# Side-chain swaps in a minibinder against a bacterial YCII-related protein

The target was a bacterial YCII-related domain-containing protein.

Target sequence: MPEYLLLMHNDIPQRGEEGNANAWGDYLGGLQAADILEGGSAIGTGICVRKQGVAPPIAAHLSGYLRIQAEDLDEARTYLVGNPVYEAGGTVEIRELPRTD

Starting minibinder: DNEFLDEEDLKHLKELAKRKGKTPEEAKERMMRFFYVKYHGLSGEKFKEALEEFLKVMKKLLKEIEQ

Backbone model:
């Protein structure tokens, strides 16, 4: 089954409305119970690096990622139900992770 | 429609059920994944109530799509 990357942004309209630790635990537990969660992490600060020259600034709008399984993008978007960022009115970007082999 | 599924949920479930070239079993599997994602955090009693109502809706939607 194909994988999709969920990229949580930091654009929730009301600060602190993305839910608490219980909401994230419930959501992640739901993805695990559905057997579609492959991994994830919060995304913190960092740097961009180039071999030569000035690198661009980091994509500072990203707050976390999740890898999930879904047959296609239409199915993947339905799995935002209960996602604390999505439910609080924030943005969740969904990208296909194409297979390389 | 009920205390567990709102209009947005029903729209998504109809989309998951309405897939030409997919077997009824595949549609059921996707709808069950949606259920687990939404309701995993409910208490045991509320989880059972949600499951009972969800199964009724799922069976209805699958029957309507098969026709």
């Amino acid at each position: 089954m194909p994988e999709y990357l969920l990229l949580m942004h930091n654009d929730i309209p009301q600060r602190g409305e993305e839910g608490n630790a219980n909401a994230w635990g419930d959501y992640l537990g739901g993805l695990q119970a559905a057997d579609i969660l492959e991994g994830g992490s919060a995304i913190g600060t960092g740097i961009c690096v180039r071999k030569q020259g000035v690198a661009p600034p980091i994509a500072a709008h990203l707050s976390g990622y999740l890898r999930i399984q879904a047959e296609d993008l239409d199915e993947a978007r339905t799995y935002l139900v209960g996602n604390p960022v999505y439910e609080a009115g924030g943005t969740v970007e969904i990208r296909e992770l194409p297979r390389t082999d | 429609d009920n205390e567990f599924l709102d209009e947005e949920d029903l729209k998504h479930l109809k989309e998951l059920a309405k897939r030409k070239g997919k077997t009824p079993e595949e549609a059921k599997e996707r709808m069950m994944r949606f259920f687990y994602v939404k309701y995993h955090g409910l208490s045991g009693e509320k989880f059972k109530e949600a499951l009972e109502e969800f199964l009724k809706v799922m069976k209805k939607l699958l029957k309507e799509i098969e026709q």

Every gain, loss or neutral effect described here, like every structure, was computed rather than measured.

## R33F

Predicted affinity for the R33F mutant fell steeply. Arg33, in the binder's second helix, had lain against the target's Met1, Ala34 and Tyr79 and formed a salt bridge with its Glu75. With phenylalanine, the complex could not be modelled reliably. A rigid ring may have fitted poorly in a space suited to a flexible, positively charged chain.

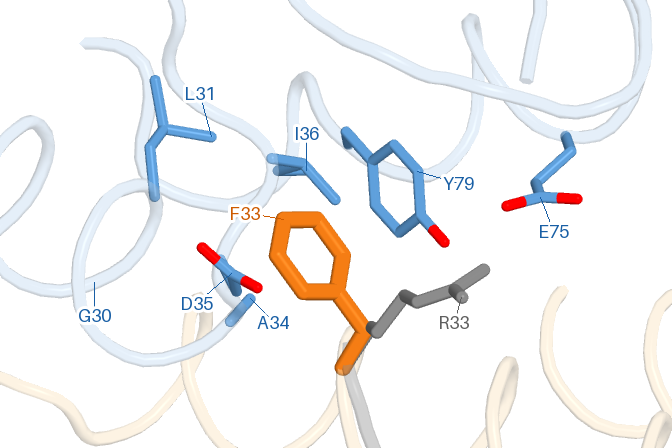
R33F overlaid on the earlier design's pose near target Ala34, Glu75 and Tyr79, with the old side chain gray, the new one orange and target residues blue. Dashes in these pictures mark polar contacts in a single prediction; only those that persist from model to model count as bonds in the text.

## R30D+Y36F+K38R

Against the target, R30D+Y36F+K38R made for a much worse predicted binder. In the binder's second helix, Arg30 had touched target Glu75, Tyr36 had covered target Ala33 and Ala34, and Lys38 had met target Val81. No dependable binding arrangement emerged for the mutant. Aspartate could have been repelled by Glu75, although the swaps could not be judged separately.

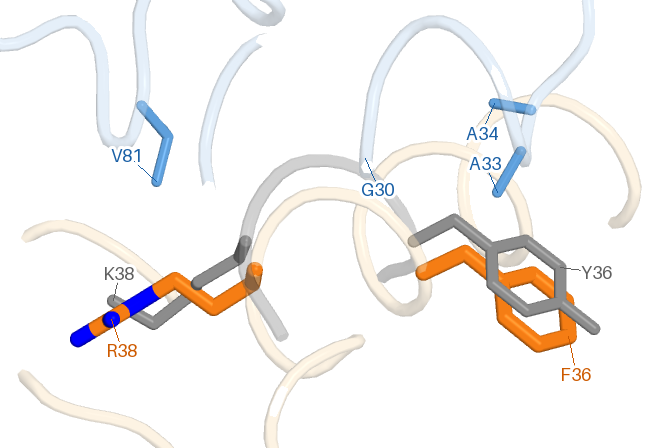
The Y36F and K38R swaps with target Gly30, Ala33, Ala34 and Val81.

## R19K+L62I

Modelled binding after R19K+L62I was stronger, and this mutant became the current lead. In a binder loop, Lys19 preserved the salt bridge that arginine had made with target Asp72. Position 62, in the third helix, had no persistent contact with the target as either leucine or isoleucine. The contacts therefore did not explain the gain.

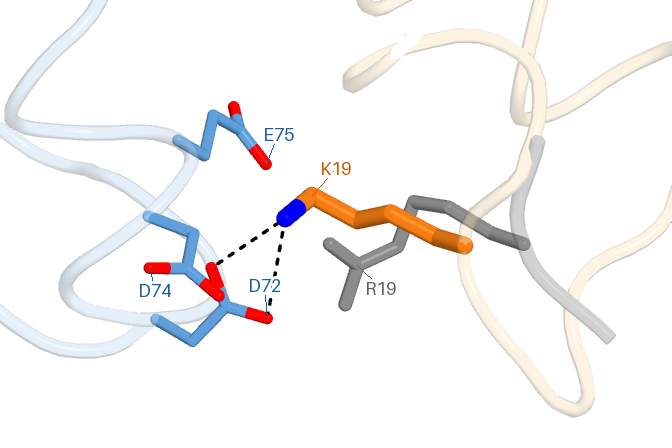
R19K beside target Asp72, Asp74 and Glu75.

## E8R+R30D+F34Y

E8R+R30D+F34Y gave a far worse predicted binder. In the current lead, Glu8 of the first helix hydrogen-bonded to target Tyr86, Arg30 paired with target Glu71 and touched Glu75, and Phe34 rested on target Thr78 and Val81. The mutant's placement was too uncertain to assign new contacts. R30D had again accompanied a large loss, consistent with repulsion by the target's glutamates, though it was never tested alone.

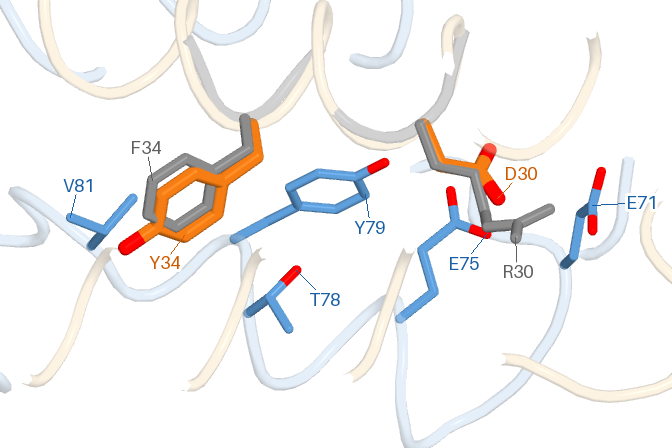
F34Y and R30D overlaid on the earlier design's pose near target Glu71, Glu75, Thr78 and Val81.

## K28L

K28L, in the binder's second helix, was predicted to disfavor binding. Neither lysine nor leucine engaged the target consistently. Elsewhere, binder Arg33 gained contact with target Ile36, while binder His40 lost target Ala33. Any effect was presumably indirect, and these small shifts offered no clear explanation.

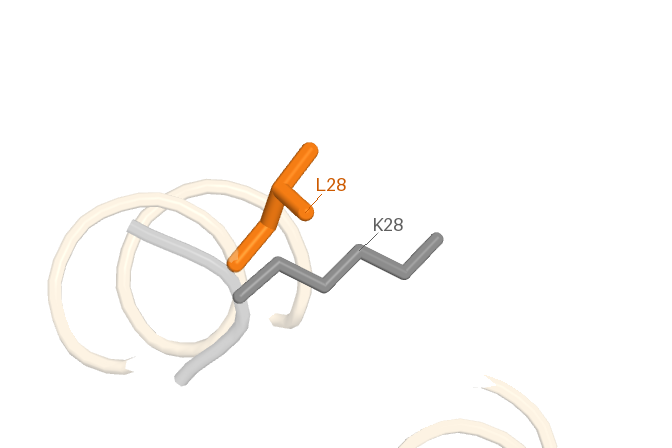
K28L, with no target residue close enough to be drawn.

## R33K

When R33K was applied, the expected strength of binding remained about the same, and the current lead was kept. Lysine still touched target Ala34 and Tyr79 and reached Ile36, but gave up Met1, the Glu75 salt bridge and a hydrogen bond to Tyr79. Binder Arg30 now paired with Glu75, perhaps compensating. Position 33 thus seemed to need a flexible, basic chain more than that particular salt bridge.

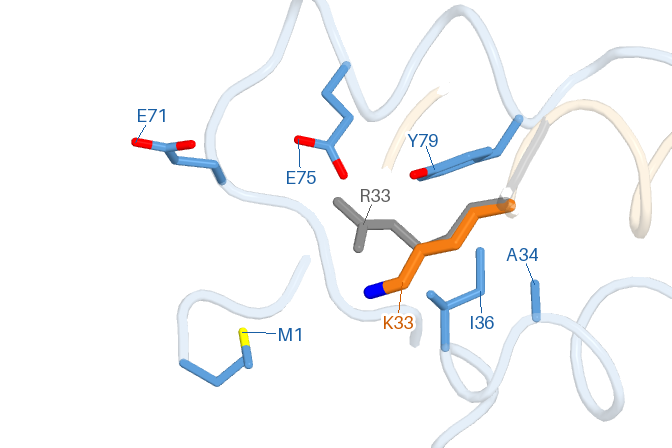
R33K among target Met1, Ala34, Ile36, Glu75 and Tyr79.

## F34Y+Y36K

Predicted affinity for the F34Y+Y36K mutant rose, making it the current lead. Binder Tyr34 lay against target Thr78 and Val81 as phenylalanine had, and binder Lys36 took over the contacts with target Ala33 and Ala34. Lysine's methylene groups can cover small nonpolar residues while its charge stays in water. With the partners unchanged, however, the source of the gain was unclear. The result did suggest that F34Y had not by itself caused the earlier loss with E8R+R30D+F34Y.

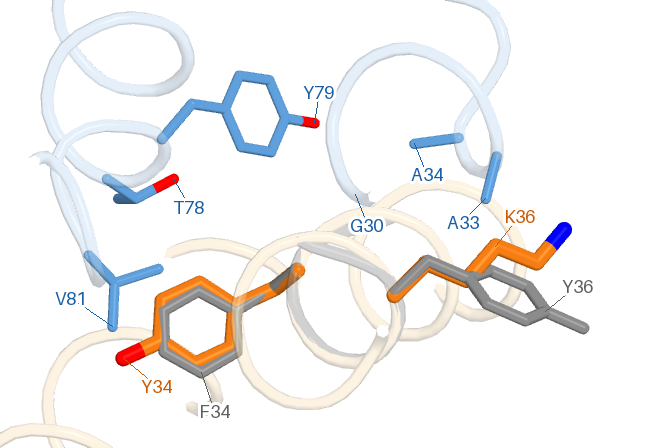
F34Y and Y36K with target Ala33, Ala34, Thr78 and Val81.

## L16I+K36V

L16I+K36V made for a much poorer binder in the predictions. Leu16, in the binder's first helix, had nestled against target Glu75 and Thr78, whereas isoleucine held neither. Binder Val36 still met both target alanines. Elsewhere, binder Arg30 paired with Glu75 and Val37 gained Tyr79, but Arg33 lost Met1 and Glu8 approached the target's like-charged Glu87. The lost leucine contacts were a plausible cause, though both new residues branch at the beta carbon and suit helices less well.

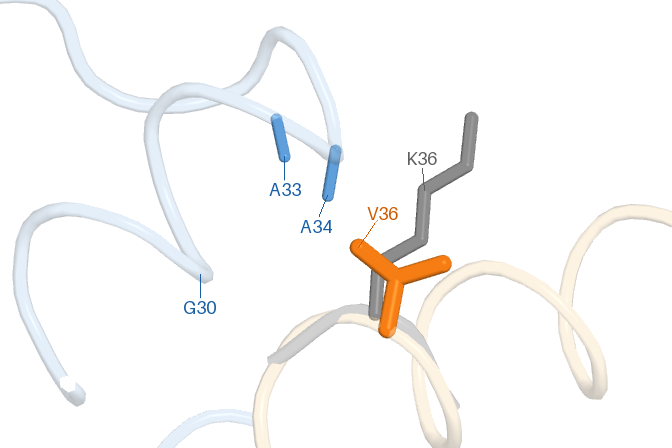
K36V facing target Gly30, Ala33 and Ala34.

## R33Y+Y34W

Computed binding after R33Y+Y34W was far weaker. Binder Tyr33 touched target Ala34, Ile36 and Tyr79, but lacked arginine's Met1 contact and its polar bonds to Glu75 and Tyr79. Binder Trp34 kept Thr78 and Val81 and added a hydrogen bond to the Thr78 backbone. Binder Arg30 picked up Met1 and Glu71, while Leu16 lost Thr78. The larger rings may have disturbed the fit despite the new contacts, though neither swap was isolated.

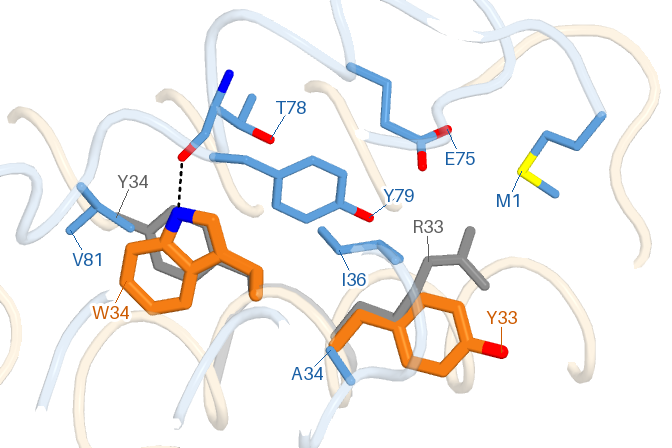
R33Y and Y34W near target Ala34, Glu75, Thr78, Tyr79 and Val81.

## K38R

K38R yielded a worse predicted binder. Arginine met target Val81 just as lysine had, and binder His40 gained a contact with target Asp26. Valine offers no polar side-chain partner for the bulkier guanidinium group, which may have favored lysine, but the contacts revealed no obvious defect.

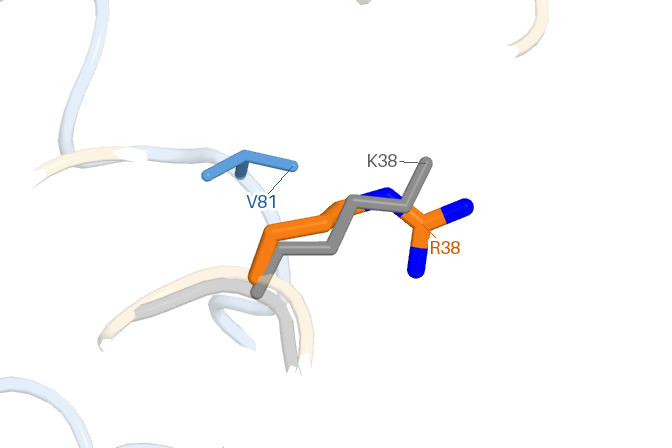
K38R next to target Val81.

## H12N

H12N, within the binding face of the first helix, favored binding in the model and was carried into the current lead. Histidine had rested on target Thr78. Asparagine kept that contact and added a hydrogen bond to target Arg77, while binder Glu8 settled against Tyr86. Binder Glu15 lost its salt bridge with Arg77, and Arg33 lost Met1. The small, neutral amide is a good hydrogen-bonding partner for arginine, which probably outweighed those losses.

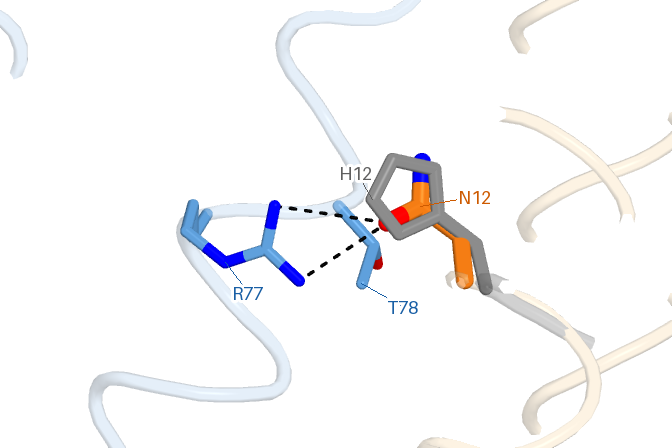
H12N with target Arg77 and Thr78.

## K22F

When K22F was applied, predicted binding weakened sharply. Lys22, in a binder loop, had only grazed target Glu71, and phenylalanine made no lasting contact. New salt bridges from binder Lys19 to Asp74 and from Arg30 to Glu75 did not rescue the mutant. Removing a positive charge near this acidic patch may have mattered more than so faint a contact implied.

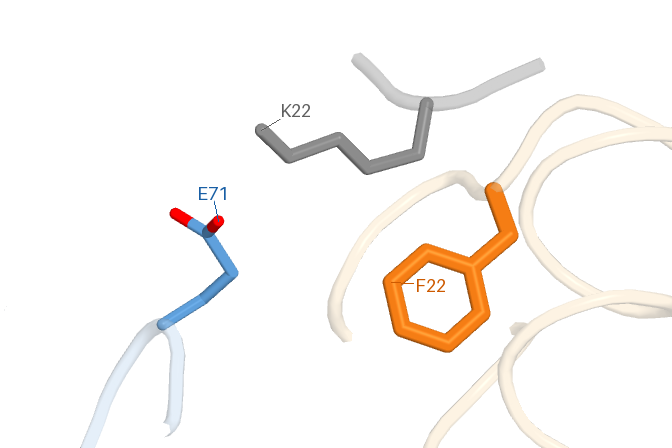
K22F near target Glu71.

## K19R+R33F+H40L

Predicted affinity for the K19R+R33F+H40L mutant dropped markedly. Binder Arg19 paired with target Glu75 instead of Asp72, and Arg30 lost Glu75. Binder Phe33 lay among target Gly30, Ala34, Ile36 and Tyr79 without arginine's polar bonds. In the loop after the second helix, His40 had covered target Gly29 and Gly30, whereas leucine merely brushed Asp26. R33F was the likeliest cause, having been so damaging alone.

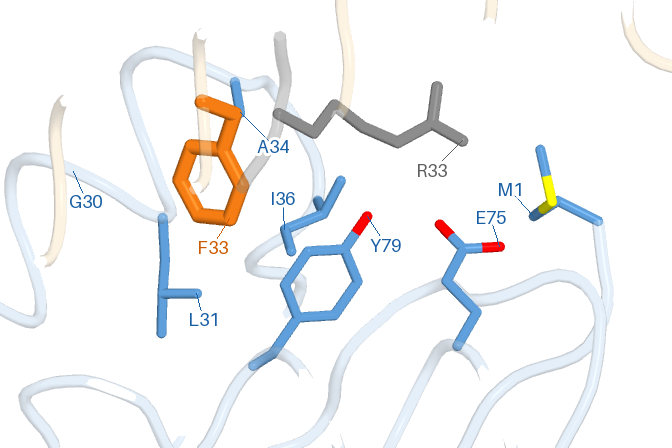
R33F among target Gly30, Ala34, Ile36, Glu75 and Tyr79.

## K11E+R33K+H40G

K11E+R33K+H40G made for an essentially unchanged predicted binder and was not retained. Position 11, in the first helix, stayed clear of the target with either charge. Binder Lys33 kept only its contact with target Tyr79, and Gly40 just skimmed target Gly30 and Ala33. Binder Val37 gained Tyr79, while Glu8 neared the like-charged Glu87. Lysine again appeared acceptable at position 33, and His40 seemed dispensable, although opposing effects could have cancelled.

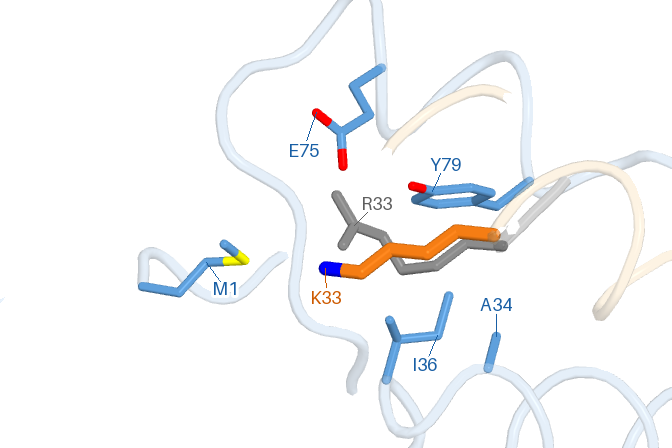
R33K near target Ala34, Glu75 and Tyr79.

## L16F+K38D

Binding after L16F+K38D was predicted to be much weaker. Binder Leu16 had fitted against target Glu75 and Thr78, and Lys38 against Val81, but the mutant could not be positioned with any certainty. Phenylalanine may have crowded the first site, and aspartate lacks lysine's long nonpolar stem for the second. Either swap could have been responsible.

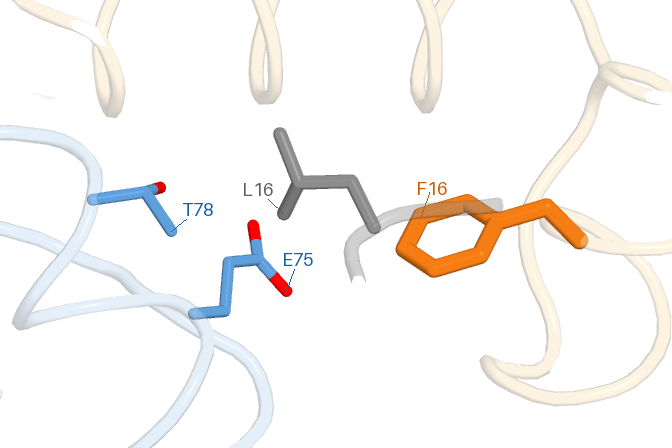
L16F overlaid on the earlier design's pose beside target Glu75 and Thr78.

## K14R+H40G+L42G

K14R+H40G+L42G produced a better predicted binder, which became the current lead. Position 14, in the first helix, remained out of regular contact. Binder Gly40 only lightly touched target Gly29, Gly30 and Ala33, and Gly42 grazed Asp26, which leucine had not consistently reached. Binder Lys22 formed a salt bridge with Glu71 and Arg33 regained Met1, although Glu8 sat near Glu87. A more pliable loop may have let the binder seat better, but no single swap could be credited.

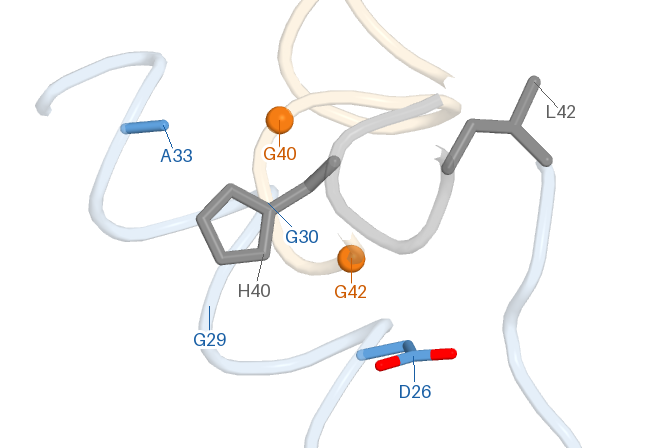
H40G and L42G with target Asp26, Gly29, Gly30 and Ala33.

## The final design

The best design combined H12N+K14R+R19K+F34Y+Y36K+H40G+L42G+L62I. Its predicted binding was far better than that of the starting minibinder, and its interface was modelled with confidence.

Final sequence: DNEFLDEEDLKNLRELAKKKGKTPEEAKERMMRYFKVKYGGGSGEKFKEALEEFLKVMKKLIKEIEQ

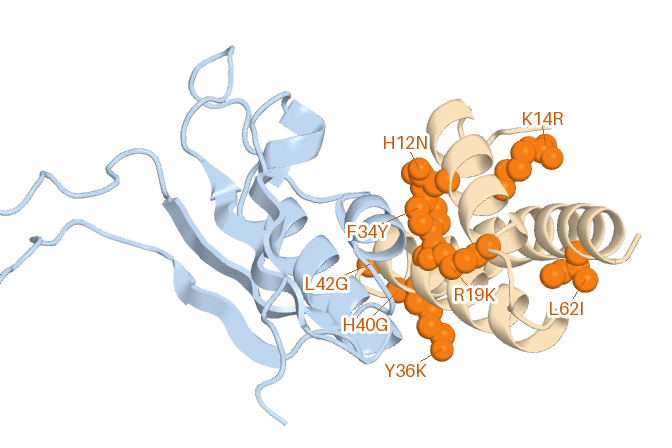
The final complex, with the target pale blue, the binder pale orange and side chains that differ from the start as orange spheres.

## What the predictions favored against this target

The binder's second helix carried the nonpolar center of the interface. Val37, never varied, sat among target Tyr27, Leu31, Tyr79 and Val81. Beside it, the predictions supported tyrosine or phenylalanine at position 34, over target Thr78 and Val81, and accepted lysine at position 36, over the target alanines. They preferred lysine to arginine at position 38. Position 33 called for a flexible, basic chain, with arginine reaching target Glu75 and Tyr79 and lysine serving about as well.

Positive charge also suited binder positions 19, 22 and 30, facing the target's Asp72, Glu71 and Glu75, respectively. In the first helix, the predictions favored leucine at position 16 and a small amide at position 12 to bond with target Arg77. Binder Glu8 held target Tyr86 despite lying near Glu87. Glycine was accommodated at loop positions 40 and 42.

The clearest things to avoid were aromatic rings at binder positions 22 and 33. Aspartate at position 30 or 38 and replacements for Leu16 also accompanied large predicted losses, though only alongside other swaps. The loss with K28L suggested caution even at positions that did not touch the target.